Designing an antibody Fv against a Prevotellaceae TPR protein

Target, a putative TPR-repeat-containing protein from Prevotellaceae, possibly a single domain: MKRNEERIAQLETELSVSNEKLTEIRKSLMRNEAEMLAKQNEHMLFKEKHRELLIADLADTDVYKLYYTPNAVPSSADYHRLVEALNKAYNNFTKRLKEFYPDINDNEVWICCMVKAGLSSKEICNISPYSYSSLGMAKSRLYFKMFQKKGGAKDLDHFIKEL

Starting Fv, with heavy (HC) and light (LC) chains each numbered sequentially: VH: EVQLLESGGGLVQPGGSLRLSCAASGFTISDADMGWVRQAPGKGLEWVSSIKDIGGNIYYADSVKGRFTISRDNSKNTLYLQMNSLRAEDTAVYYCAKADVDYDSPAFAYWGQGTLVTVSS VL: DIQMTQSPSSLSASVGDRVTITCRASQYFFSFFNWYQQKPGKAPKLLIYSETTLQSGVPSRFSGSGSGTDFTLTISSLQPEDFATYYCQQTNAGYLTFGQGTKVEIK

All structures and outcomes here were predicted by computation and judged at the binding interface, not measured.

Variant 1. The edits HC Asp31Asn + LC Tyr28Phe replaced residues that only grazed the target, at Ser133 and Ser76 respectively. The variant ranked about level with the starting design, which remained the template. HC Asn31 made no consistent contact, and LC Phe28 still brushed Ser76. The lost charge and hydroxyl apparently mattered little at these margins of the interface.

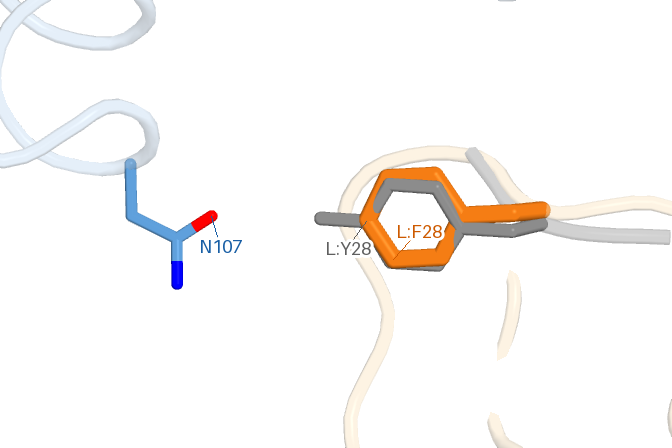
LC Tyr28Phe near target Asn107, with the old side chain in gray, the new one in orange and the target in blue. Throughout, dashed lines are the polar contacts of just the one model drawn; the discussion ignores those that don't recur across predictions.

Variant 2. HC Lys52Met + HC Asp104Glu changed two charged residues. In CDR-H2, Lys52 had hydrogen-bonded to the backbone of target Cys125, Ser128 and Tyr130. In CDR-H3, Asp104 had rested against target Met137, Ala138 and Arg141, forming a salt bridge with the arginine. The pair was computed to be unfavorable and was dropped. The complex could not be modelled reliably. Methionine lacks the amine that lysine offers to backbone carbonyls, and glutamate holds its charge farther out than aspartate, so either edit could have been responsible.

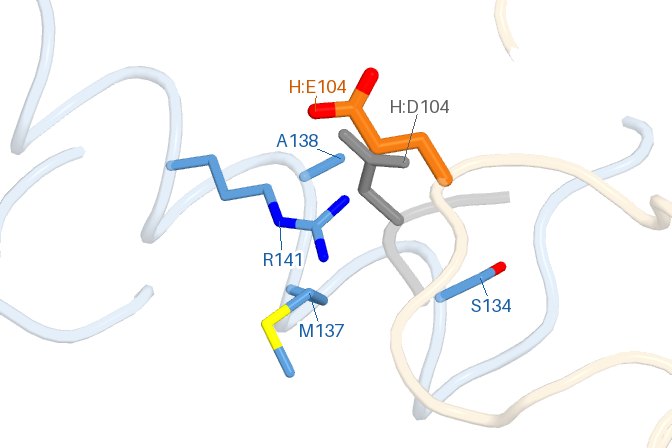
HC Asp104Glu with target Ser134, Met137, Ala138 and Arg141.

Variant 3. LC Phe30Asn replaced a CDR-L1 ring that had nestled among target Tyr79, Asp106, Asn107 and Trp110. This variant ranked lower, and the template stayed. Its placement on the target was uncertain, but a small polar amide probably could not cover this partly aromatic patch as phenylalanine had.

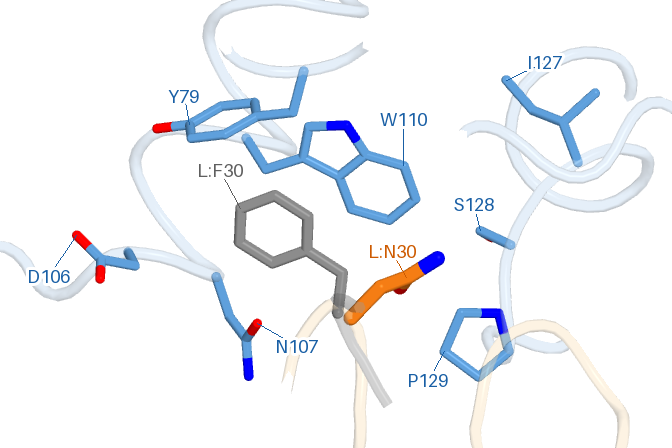
LC Phe30Asn with target residues including Tyr79, Asp106, Asn107 and Trp110.

Variant 4. HC Tyr103Leu + LC Ala93Leu put a leucine in each CDR3 loop. HC Tyr103 had skimmed target Ser133, Ser134 and Met137, while LC Ala93 had sat against target Val73. The variant ranked much higher and became the template. HC Leu103 remained peripheral, but LC Leu93 reached target Asn71, Ile127 and Ser128. Other contacts shifted too: HC Val101 met target Ser133, LC Phe30 traded Tyr79 for Pro129 and Tyr130, LC Thr91 left Pro129, and HC Lys52 lost its bond to Ser128. The larger hydrophobic side chain at LC 93 plausibly filled space that alanine had left open, although neither edit was tested alone.

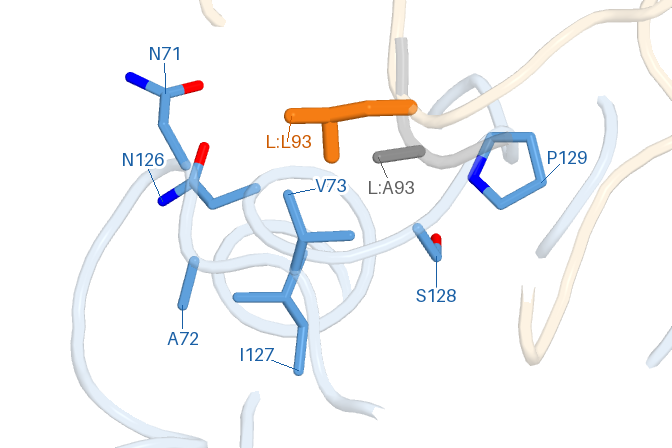
LC Ala93Leu with target residues including Asn71, Val73, Ile127 and Ser128.

Variant 5. Next came HC Asp53Tyr + LC Phe29Lys. HC Asp53 had lain against target Ser131 and Tyr132, hydrogen-bonding to the backbone of Tyr132 and Ser133 and to the Ser133 side chain. LC Phe29 had covered target Ser75, Ser76, Tyr79 and Trp110. The combination was computed to be strongly unfavorable and was discarded. No dependable binding geometry emerged. A compact carboxylate suits the exposed backbone amides at the start of a helix, a role tyrosine would struggle to fill, while the lysine brought charge to an aromatic surface. Both may have contributed.

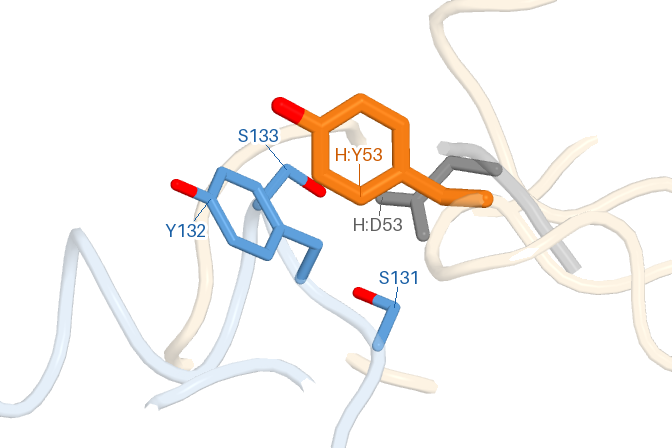
HC Asp53Tyr with target Ser131, Tyr132 and Ser133, the variant overlaid on the template's pose.

Variant 6. HC Gly55Ile added a side chain in CDR-H2, where glycine had only just reached target Lys122. The edit was computed to be favorable and joined the template. Ile55 settled against target Lys122, Cys125 and Tyr132, and HC Lys52 regained backbone hydrogen bonds to Cys125 and Ser128. These gains came at the expense of the Lys52 bond to target Pro129 and the contacts of HC Asp33 with Ser131 and HC Val101 with Ser133. Isoleucine likely helped by covering a nonpolar patch made of the target's cysteine, tyrosine ring and lysine stem.

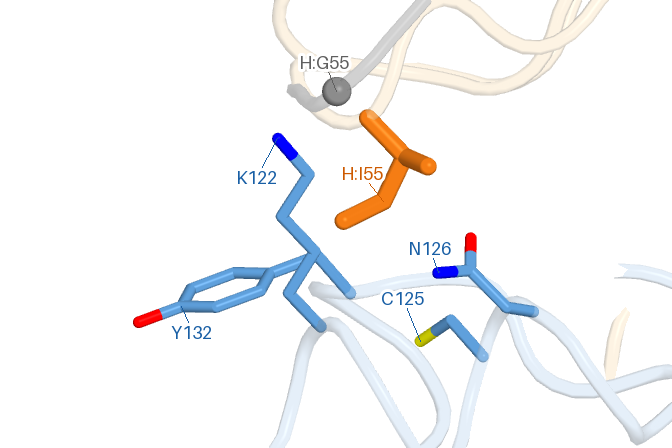
HC Gly55Ile with target Lys122, Cys125, Asn126 and Tyr132.

Variant 7. In HC Val101Pro + LC Thr53Ser, the valine had lightly touched target Ser133 and Met137, and the threonine had made no lasting contact. The ranking hardly moved, so neither edit was kept. HC Pro101 made the same faint contacts, LC Ser53 stayed clear of the target, and HC Asp33 returned to target Ser131. Neither edited position seemed to bear much load.

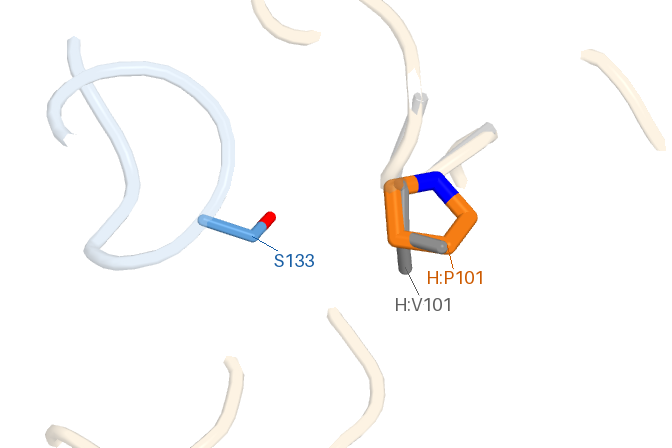
HC Val101Pro beside target Ser133.

Variant 8. HC Asp104Tyr replaced the aspartate that lay against target Met137 and Ala138 and paired with Arg141. The variant ranked far lower, leaving the template unchanged. The prediction gave no trustworthy arrangement of the complex. Tyrosine removed the negative charge and added bulk beside a helix. Together with the glutamate in variant 2, this suggested a need for a short acid, though only the tyrosine was tested alone.

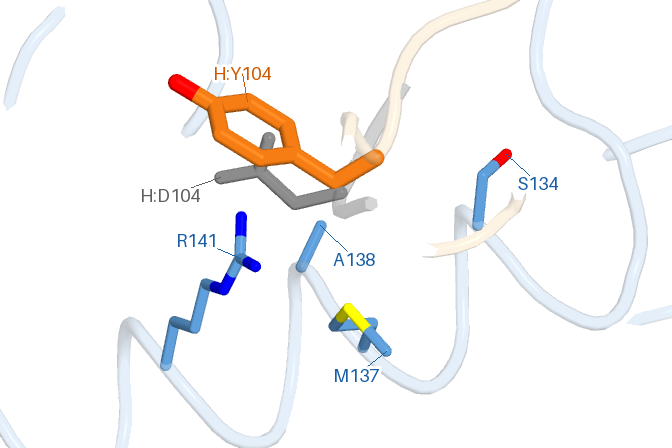
HC Asp104Tyr with target Ser134, Met137, Ala138 and Arg141.

Variant 9. HC Pro106Ile + LC Phe29Trp enlarged two residues. The proline had glanced off target Pro129 and Ser134, and the phenylalanine had covered target Ser75, Ser76, Tyr79 and Trp110. The result was computed to be highly unfavorable, and both edits were left behind. Where the Fv would sit was unclear. Losing proline may have altered the shape of CDR-H3, or tryptophan may have crowded CDR-L1.

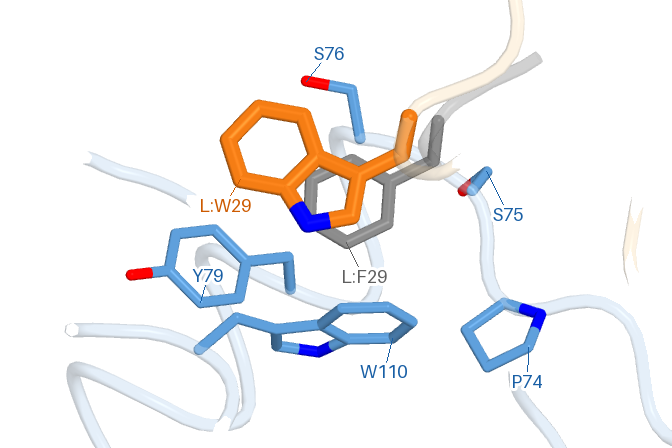
LC Phe29Trp with target Pro74, Ser75, Ser76, Tyr79 and Trp110.

Variant 10. HC Ile29Val + HC Val101Pro changed an isoleucine with no regular target contact and the valine that brushed target Ser133 and Met137. This pair ranked alongside the template and was not adopted. HC Val29 stayed off the interface, HC Pro101 kept the light contacts, and HC Asp33 again met target Ser131. As in variant 7, proline appeared to be tolerated at HC 101 without adding anything.

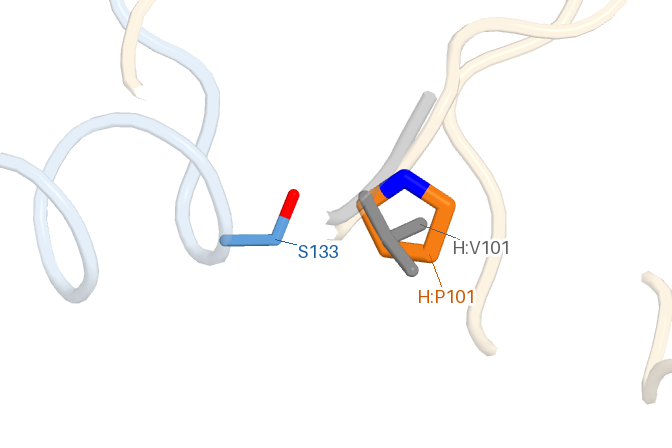
HC Val101Pro next to target Ser133.

Variant 11. HC Asp102Leu + LC Phe29Met replaced an aspartate at the fringe of target Met137 and the ring lying on target Ser75, Ser76, Tyr79 and Trp110. The variant ranked higher and took over as the template. HC Leu102 formed a backbone hydrogen bond with target Arg141, while LC Met29 left the old patch for target Pro129. HC Lys52 also packed against Tyr130 and Ser131, and HC Val101 returned to Ser133. The backbone bond did not require leucine, since Asp102 had made it in the starting design. A flexible methionine may have let the loops settle more closely, but the two edits' effects could not be separated.

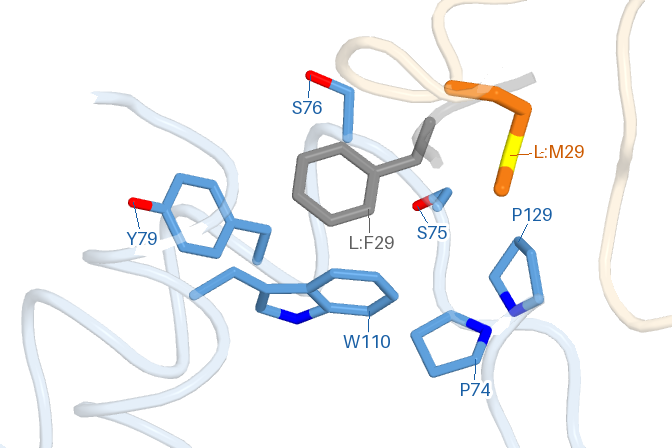
LC Phe29Met with target residues including Ser76, Tyr79, Trp110 and Pro129.

Variant 12. HC Pro106Val changed the CDR-H3 proline, which now rested on target Pro129. Despite the similar size of the two residues, the edit was computed to be strongly unfavorable, and proline stayed. Val106 still touched Pro129, and HC Asp53 gained a hydrogen bond to target Ser133, but HC Lys52 lost its packing on Tyr130 and Ser131. These small shifts hardly explained so large a drop. Proline's constraint on the loop may have mattered more than its contacts, which would also fit variant 9.

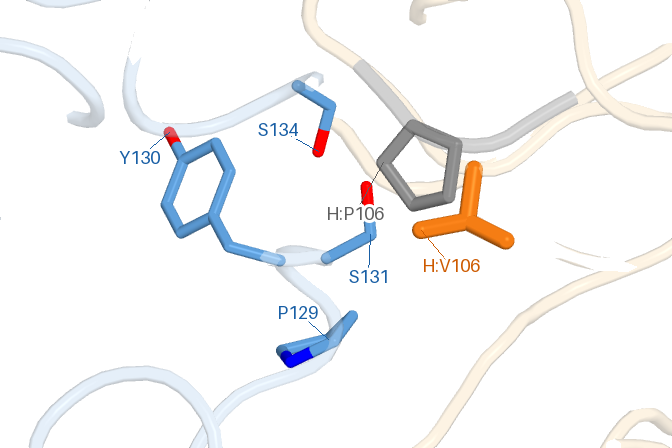
HC Pro106Val with target Pro129, Tyr130, Ser131 and Ser134.

Variant 13. LC Phe30His + LC Phe32Tyr made two CDR-L1 rings more polar. Phe30 had contacted target Tyr79, Asp106, Asn107 and Trp110, and Phe32 had leaned on target Trp110, Pro129 and Tyr130. The variant ranked well below the template and was set aside. Its binding mode could not be assigned with confidence. Histidine may have suited the patch poorly, as asparagine had in variant 3, and the added hydroxyl at LC 32 may have lacked room or a partner.

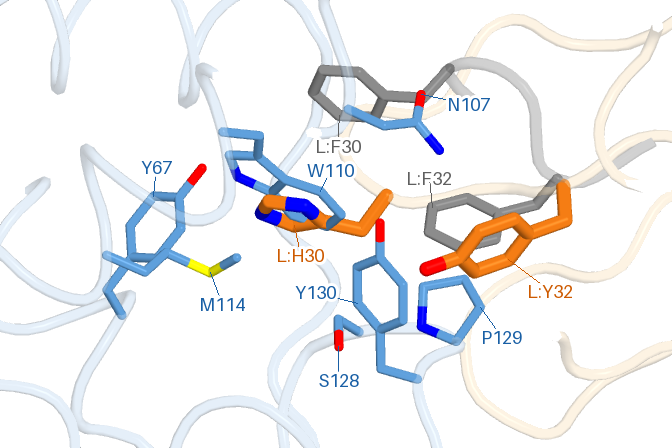
LC Phe30His + LC Phe32Tyr overlaid on the template's pose, with target residues including Asn107, Trp110, Pro129 and Tyr130.

Variant 14. HC Tyr59Gln replaced a CDR-H2 tyrosine that had hydrogen-bonded to target Asn71 in the starting design but now only grazed it. The variant ranked much lower, and the edit was not retained. Gln59 made no stable contact. HC Lys52 lost its packing on target Tyr130 and Ser131, and HC Val101 left Ser133, although HC Asp53 gained a hydrogen bond to Ser131. The tyrosine's own slight contact could not account for the drop, so its ring may have supported neighboring binder residues.

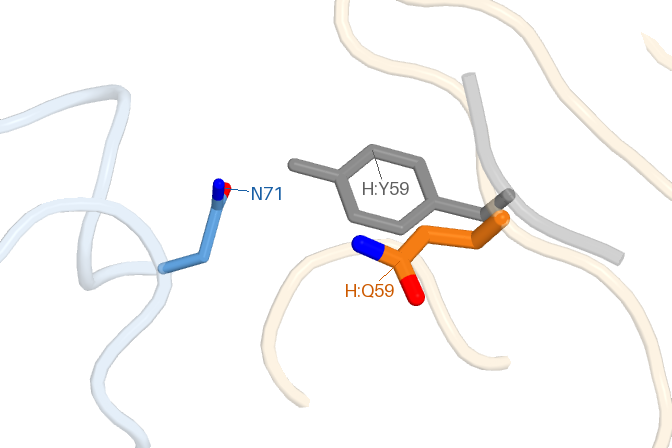
HC Tyr59Gln near target Asn71.

The best design was variant 11, carrying HC Gly55Ile + HC Asp102Leu + HC Tyr103Leu + LC Phe29Met + LC Ala93Leu. It ranked far higher than the start, and its interface was predicted with confidence.

Final sequence: VH: EVQLLESGGGLVQPGGSLRLSCAASGFTISDADMGWVRQAPGKGLEWVSSIKDIIGNIYYADSVKGRFTISRDNSKNTLYLQMNSLRAEDTAVYYCAKADVLLDSPAFAYWGQGTLVTVSS VL: DIQMTQSPSSLSASVGDRVTITCRASQYMFSFFNWYQQKPGKAPKLLIYSETTLQSGVPSRFSGSGSGTDFTLTISSLQPEDFATYYCQQTNLGYLTFGQGTKVEIK

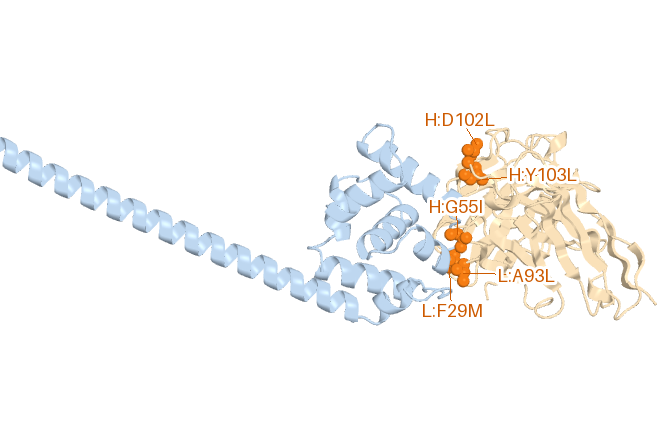
The final complex, with the target in pale blue, the binder in pale orange and side chains that differ from the start as orange spheres.

For this target, the predictions favor short or precisely placed polar groups surrounded by hydrophobic packing. HC Lys52 and HC Asp53 supply hydrogen bonds to the target backbone between Cys125 and Ser133, while HC Asp104 offers a short acid to Arg141. Phenylalanines at LC 30 and LC 32 cover the surface around target Trp110. Isoleucine at HC 55 suits target Lys122, Cys125 and Tyr132. Leucine at LC 93, reaching target Val73 and Ile127, and methionine at LC 29, on Pro129, also look suitable, though each arrived with a second edit.

The predictions argue against a polar residue at LC 30, bulk in place of the acid at HC 104, and replacing HC Pro106 or HC Tyr59, whose modest contacts understate their apparent importance. Changing HC Lys52 or HC Asp53, or putting lysine or tryptophan at LC 29, also looks risky, on evidence from paired edits only.